Tuning a nanobody against the flagellar brake protein YcgR

The target is the flagellar brake protein YcgR from an unclassified Candidatus Hydrogenedentes, possibly just one domain of it: MEKRKLPRHSVGGSLKAAIKSLLGRDPDMPEIIRANVLDLSHGGAGLCVEVVSCHPYQPGNPIFIEIKLANGTLIGSEGEVKWTRPLPDQTGYQLGVQFKKIDNQDKVRLHKFLNELDKKRVKG

The starting binder is a 113-residue nanobody: EVQLVESGGGVVQPGGSLRLSCVASRITYPIPIMAWYRQTPGNQRDWLATITKFGTTNYADSVKGRFTVSRDNAKNTVYLQMNSLRPEDTALYYCRDDRGNYWGQGTLVTVSS

Backbone model:
């Protein structure tokens, strides 16, 4: 029996994210992965990452993620990779991320943003 | 632009302890991810530890159990407590703003028998 997922808001890749693994790795590899945000919720995000120059993350990987919202506001969260999926054309990966720790100010900013998206979807 | 200044390096005997400090200035908010690295001559910089603004830490296997990273966000300072030091810990130690890719100039630690 699957658990109910938090509501997700498609953002169509218009928002940018930066992801850093919190696992100990040698610093000779790219340490920040840039991604487009496909969808966003209070508890996580779906991301699209071009992997040709980066190591893909695996489920369970602890990360720090920053997302630039449409108004230019930057929010940050500790999180965990929940799933990965290669793109059909092998140009990259999709990642699902769960937010684990986010400060109250960024929670408010995220809530406001998602609420504005809900208003637009209800009426267009 | 952030400015990072390390301090606390010196000469210690094997088995000794040392505490490094890194003060961040010219910043408007706590740096999300701070890290410690070290470098020996002719080698790449080795990652040692990461600490987030929430206090979550991660360590390289080579130092796990011997080194402890901590931070004081109010003072914009990150620390590295190094215990049970070994000659192979001799290196130039750097702190780094891992998000912004800014480095300090380093502080030298020498462990000599």
């Amino acid at each position: 029996m699957e658990k109910r997922k938090l509501p997700r808001h498609s953002v169509g890749g218009s928002l940018k994210a930066a992801i850093k693994s919190l696992l100990g790795r040698d610093p000779d590899m790219p340490e920040i992965i840039r991604a487009n945000v496909l969808d966003l919720s209070h508890g996580g995000a779906g991301l699209c990452v071009e992997v040709v120059s980066c190591h893909p993350y695996q489920p369970g990987n602890p990360i720090f993620i920053e997302i630039k919202l449409a108004n230019g506001t930057l929010i940050g969260s500790e999180g965990e990779v929940k799933w990965t999926r290669p793109l059909p054309d092998q140009t990259g990966y999709q990642l699902g991320v769960q937010f684990k720790k986010i400060d109250n100010q960024d929670k408010v900013r995220l809530h406001k943003f998602l609420n504005e998206l809900d208003k637009k979807r209800v009426k267009g | 632009e952030v400015q990072l200044v390390e301090s606390g390096g010196g000469v210690v005997q094997p088995g000794g302890s040392l505490r490094l400090s890194c003060v961040a200035s010219r910043i408007t908010y706590p740096i999300p991810i701070m890290a410690w690295y070290r470098q020996t001559p002719g080698n790449q910089r080795d990652w040692l530890a990461t600490i987030t603004k929430f206090g979550t830490t991660n360590y390289a296997d080579s130092v796990k159990g011997r080194f402890t990273v901590s931070r004081d966000n109010a003072k914009n300072t990150v620390y590295l407590q190094m215990n049970s030091l070994r000659p192979e810990d001799t290196a130039l130690y750097y702190c780094r703003d891992d998000r912004g890719n800014y480095w300090g100039q380093g502080t030298l630690v020498t462990v000599s028998s």

Residues are numbered sequentially along each chain, not by an antibody scheme. Every structure and every verdict on binding here comes from computation, not experiment.

In the starting model, the binder's CDR2 lies across target strand residues and neighbouring loops. Its F54 nestles among target F64, E78, K101, I102 and D103, while T52 and T56 hydrogen-bond to target E78 and K53 pairs with target D103. In CDR1, P32 and I33 rest against target F64, and framework W47 meets target G24 and R25. CDR3 adds salt bridges from R96, D98 and R99 to target E31, K20 and E66, respectively. All mutations below are in the binder.

Design 1. With T52D, predicted affinity falls sharply. The CDR2 threonine leans on target L22 and hydrogen-bonds to target E78, whereas the aspartate variant cannot be placed with confidence. A negative charge beside E78 would probably replace that bond with repulsion.

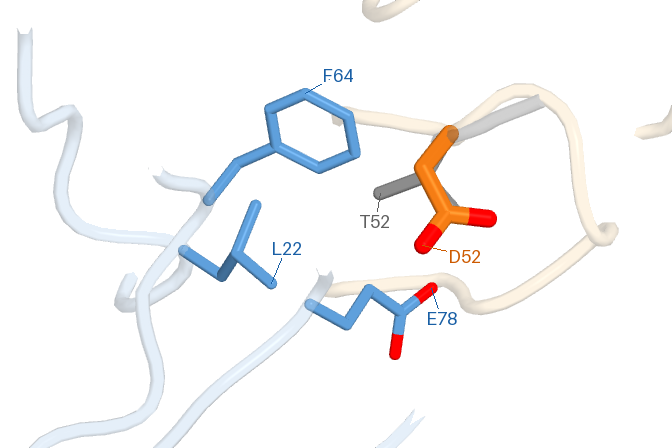
T52D laid onto the earlier pose near target L22, F64 and E78, with the old side chain gray, the new one orange and target residues blue. Each close-up shows one of several predicted models, with close polar atoms joined by dashes; the text counts only contacts that most of the models share.

Design 2. F54I is expected to be a much weaker binder than the start, and it has no reliable pose. The CDR2 phenylalanine spreads across the target surface from F64 to D103. Isoleucine is also hydrophobic, but its smaller, branched shape probably cannot cover what a flat ring does.

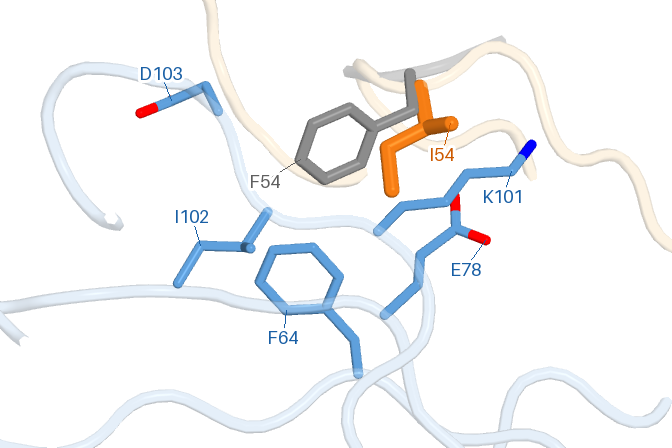
F54I laid onto the earlier pose among target F64, E78, K101, I102 and D103.

Design 3. T56V underperforms the start in silico by a wide margin. This CDR2 threonine hydrogen-bonds to target E78 and K101, and with valine the docking becomes uncertain. Valine has nearly the same shape but a methyl in place of the hydroxyl, which suggests that the hydrogen bonds matter.

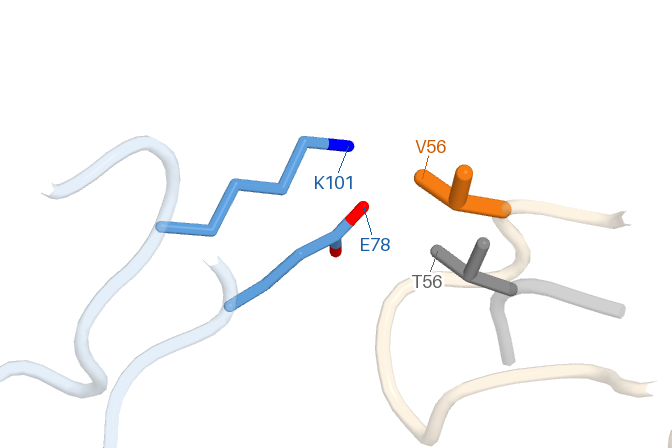
T56V beside target E78 and K101.

Design 4. N58V raises predicted affinity and becomes the best design so far. The CDR2 asparagine touches target L22 and hydrogen-bonds to its backbone, while valine only grazes target L22, L23 and P62. A nonpolar side chain may suit these hydrophobic neighbours, though such light contact does not fully explain the gain.

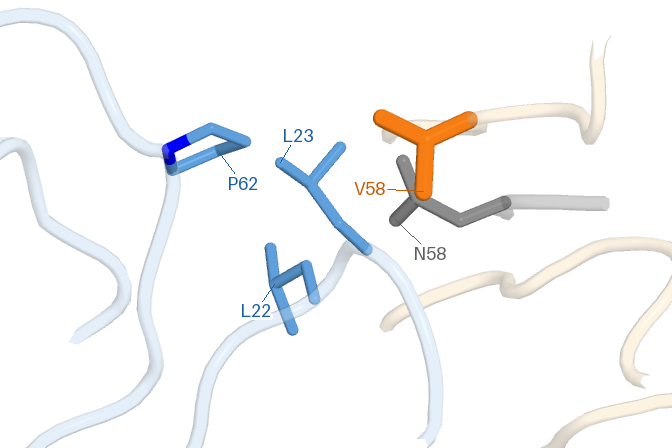
N58V near target L22, L23 and P62.

Design 5. Adding R99K to N58V leaves predicted affinity about level, and the mutation is not kept. Like arginine, lysine at this CDR3 position lies against target E66 and forms a salt bridge with it. Either long, positive side chain appears to serve.

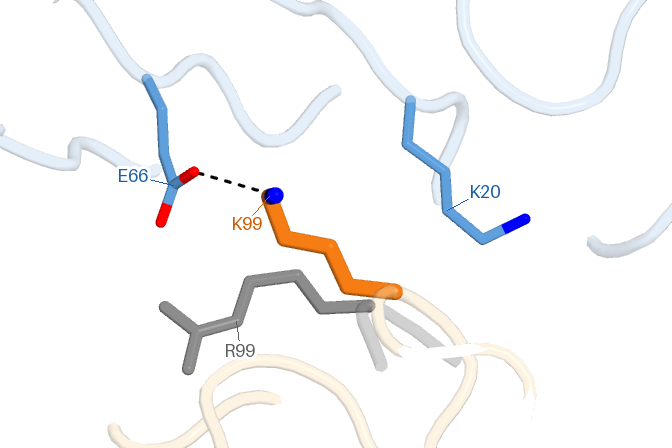
R99K with target K20 and E66.

Design 6. I33V/R96N performs about as well in silico as the N58V design, which stays in place. In CDR1, valine keeps isoleucine's contacts with target K20, L22 and F64. In CDR3, asparagine makes no lasting contact, giving up both the salt bridge to target E31 and an unfavourable closeness to target K20. Binder R99 stops resting on target E66, but binder Q44 reaches target P27, and the backbones of binder D97 and D98 hydrogen-bond to K20. These changes may cancel out.

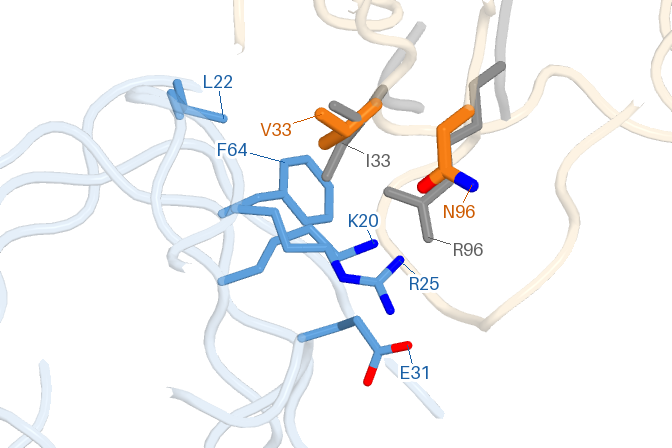
I33V/R96N with target K20, L22, R25, E31 and F64.

Design 7. F54Y/D98Y is expected to be a weaker binder than the N58V design. Tyrosine 54 still meets target E78 and K101 but loses I102 and D103, while tyrosine 98 lies against target K20 as the aspartate does. Binder Y37, R96 and W103 gain contact with target P27, and binder R99 no longer rests on target E66. This design alone cannot show which mutation is responsible.

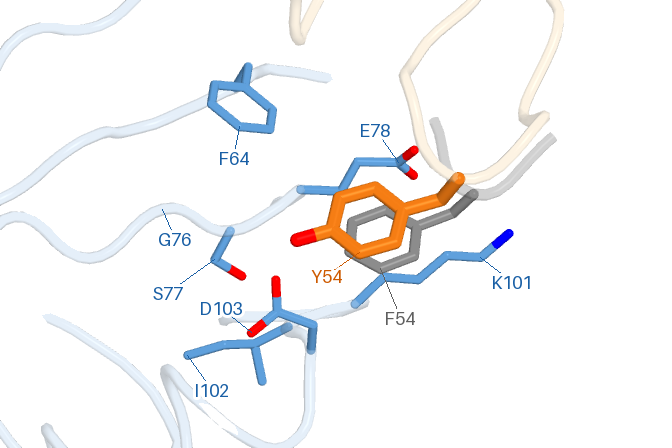
F54Y amid target F64, E78, K101, I102 and D103.

Design 8. Predicted affinity drops steeply with I33T/T52V, and no dependable pose emerges. Position 33 turns polar beside target L22 and F64, while position 52 loses the hydroxyl that bonds to target E78. Either could plausibly unsettle the interface, and their effects cannot be separated.

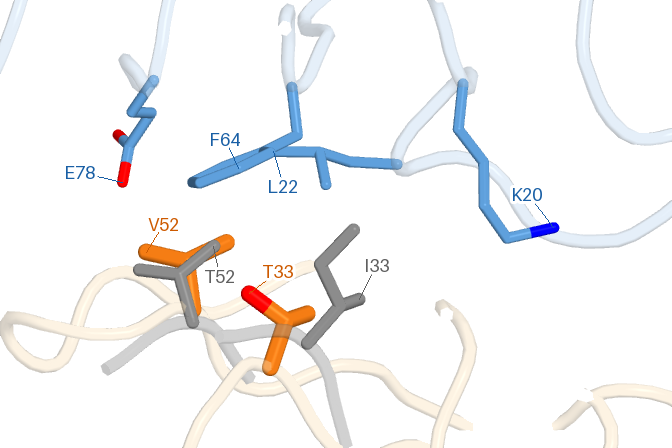
I33T/T52V laid onto the earlier pose near target K20, L22, F64 and E78.

Design 9. R96F underperforms the N58V design in silico. The arginine sits near the like charge of target K20 but forms a salt bridge with target E31, whereas phenylalanine finds no steady partner. Relief from repulsion apparently does not make up for the lost bridge here.

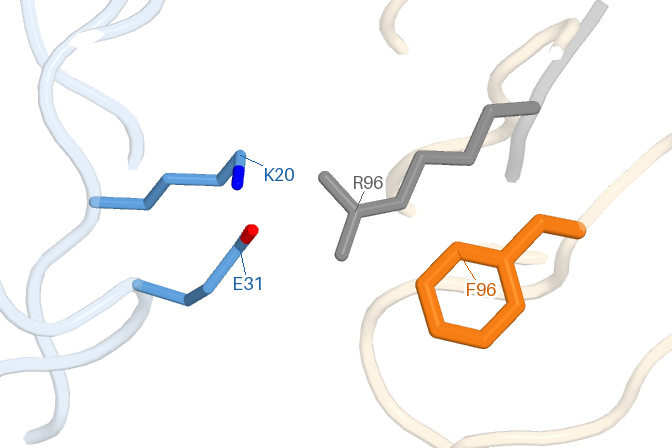
R96F with target K20 and E31.

Design 10. F54Y on its own lowers predicted affinity relative to the N58V design. Tyrosine touches the same target residues as phenylalanine, E78, K101, I102 and D103, so the contacts offer no explanation. The added hydroxyl may be awkward to accommodate.

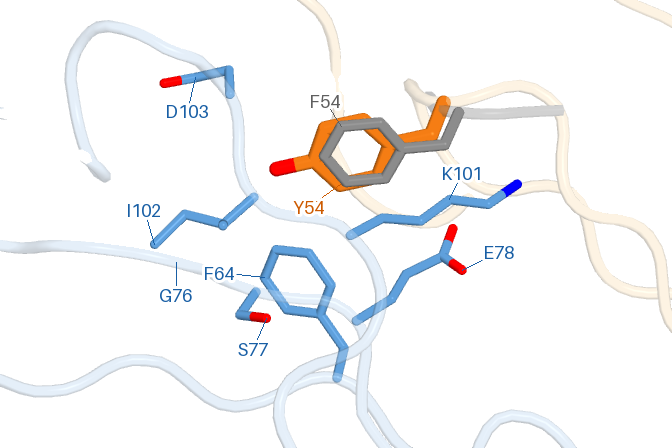
F54Y with target F64, G76, S77, E78 and K101 to D103.

Design 11. R96Q is expected to bind more weakly than the N58V design. Glutamine holds no stable contact, so the bridge to target E31 disappears, although binder F54 gains contact with target F64. Losing that bridge seems costly unless something offsets it, as I33V or the new backbone bonds may do in design 6.

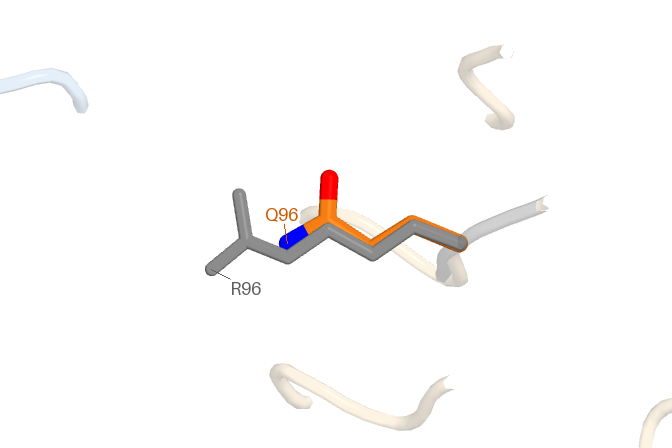
R96Q with the old binder laid onto the new pose and no target residue close enough to draw.

Design 12. D98E/G100N outperforms the N58V design in silico, making N58V/D98E/G100N the best design so far. In the N58V design, D98 merely rests against target K20, but glutamate adds a salt bridge and a backbone hydrogen bond to it. Position 100, also in CDR3, has no steady contact before or after. Binder N101 now bonds to K20 too, and framework Y37 touches target R25 and bonds to its backbone. Glutamate's longer reach is a plausible cause, but asparagine may help shape the loop, so the credit is shared.

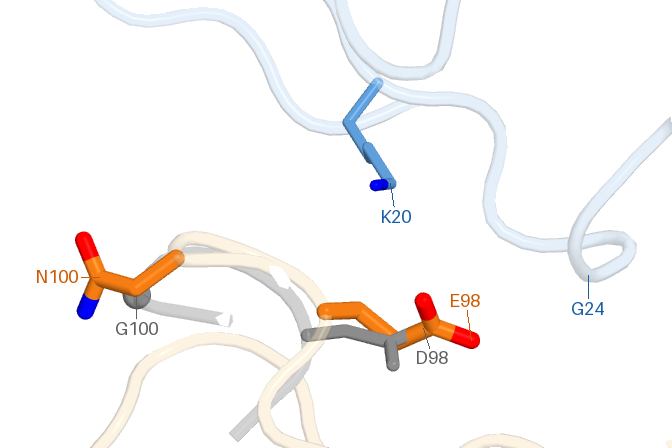
D98E/G100N near target K20 and G24.

Design 13. With E98Y/R99K added to design 12, predicted affinity falls. Tyrosine keeps the backbone bond to target K20 and adds a bond to the backbone of target S21, but loses the salt bridge and close packing with K20. Lysine preserves the pairing with target E66. Binder V58 settles against target L23, while binder Y37 leaves target R25. The missing charge at 98 is a likely contributor.

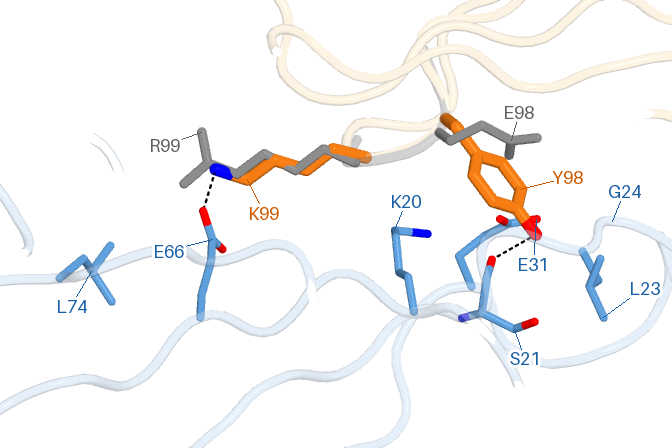
E98Y/R99K with target K20, S21, L23, G24, E31 and E66.

Design 14. F54Y, now placed in design 12, underperforms it in silico. The ring keeps target E78, K101 and I102 but loses D103. Farther away, binder E98 and N101 lose hydrogen bonds to target K20, hinting that a small CDR2 change can shift how CDR3 sits.

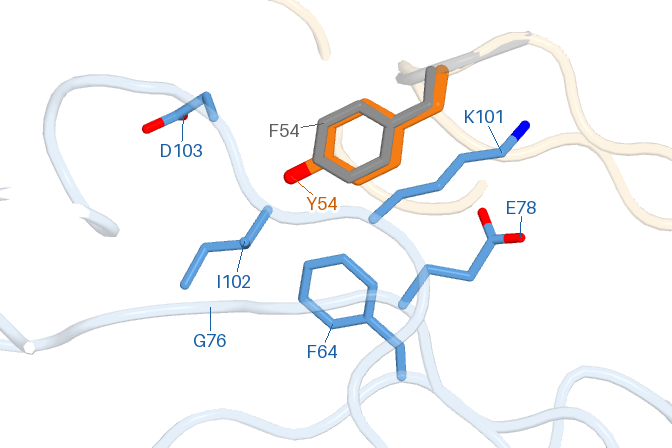
F54Y among target F64, G76, E78, K101, I102 and D103.

Design 15. I33M/F54E is expected to be a far weaker binder than design 12. Methionine retains contact with target K20, L22 and F64. Glutamate keeps only target K101 from the ring's partners and brings a negative charge close to target D103. Binder Y37 and T56 lose contacts with target R25 and E78, respectively, though binder V58 gains target L22 and L23. F54E is the likelier cause, but it is not tested alone.

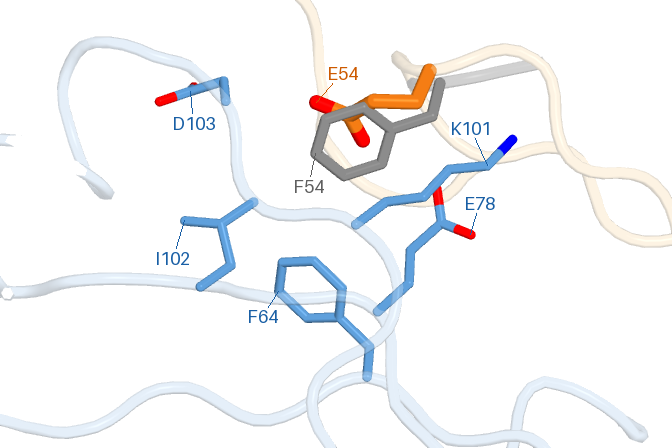
F54E with target F64, E78, K101, I102 and D103.

Design 16. T56F/N101L brings predicted affinity below that of design 12. Phenylalanine lies against target L22, P62 and E78 but cannot make threonine's hydrogen bonds to target E78 and K101. In CDR3, leucine still touches target E31 but lacks asparagine's bonds to it and to target K20. Binder E98 also loses its backbone bond to K20 and approaches the like charge of E31. Extra hydrophobic contact, including that of binder V58 with target L22 and L23, seems not to repay the polar losses.

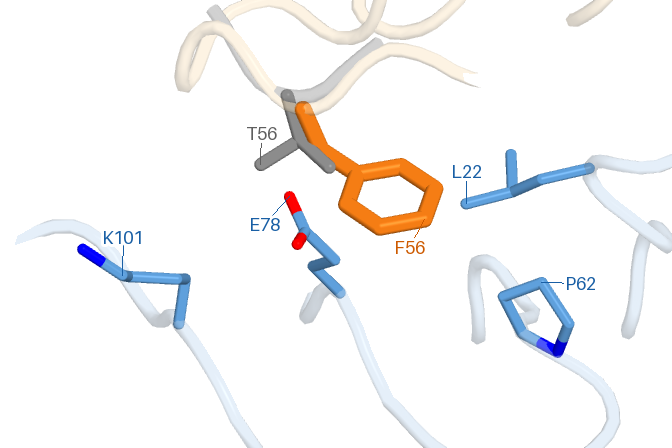
T56F near target L22, P62, E78 and K101.

Design 17. E98Y alone heavily underperforms design 12 in silico. Of glutamate's contacts with target K20, only the backbone hydrogen bond survives, and binder Y37 again leaves target R25. This supports a role for the salt bridge, although it is unclear why the loss is larger than with R99K also present.

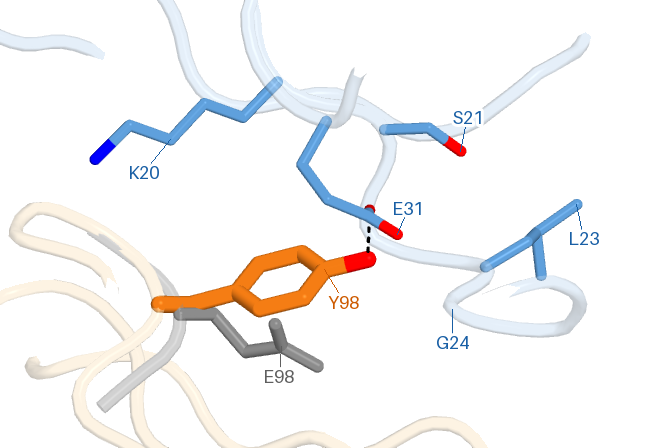
E98Y with target K20, S21, L23, G24 and E31.

The best design overall is design 12, N58V/D98E/G100N. It has a confidently modelled interface and is expected to be a much stronger binder than the start.

Its sequence is: EVQLVESGGGVVQPGGSLRLSCVASRITYPIPIMAWYRQTPGNQRDWLATITKFGTTVYADSVKGRFTVSRDNAKNTVYLQMNSLRPEDTALYYCRDERNNYWGQGTLVTVSS

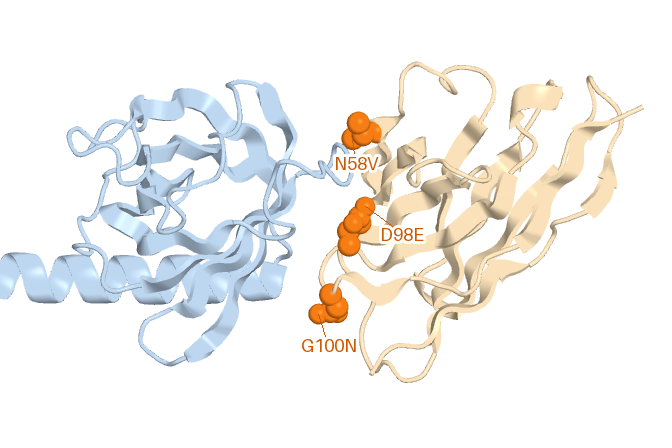
The final complex, with the target pale blue, the binder pale orange and the side chains changed from the start as orange spheres.

Against this target, the predictions favor a CDR2 with phenylalanine at 54, lying across target E78 and K101 to D103, flanked by threonines at 52 and 56 whose hydroxyls bond to E78. Binder K53 pairs with target D103 alongside them. Valine is preferred to asparagine at 58, and a hydrophobic residue at 33 appears to suit target L22 and F64. Binder Y37, W47 and T50 hold the target loop from L22 to R25, though they are never varied.

In CDR3, the predictions favor complementary charges and polar groups: glutamate at 98, introduced together with N100, for target K20, arginine at 96 for target E31, arginine or lysine at 99 for target E66, and asparagine at 101 bonding to K20 and E31. They argue against replacing F54, even with tyrosine, removing the threonine hydroxyls, placing acids beside target E78 or D103, and trading the charge at 96 or 98 for an aromatic ring.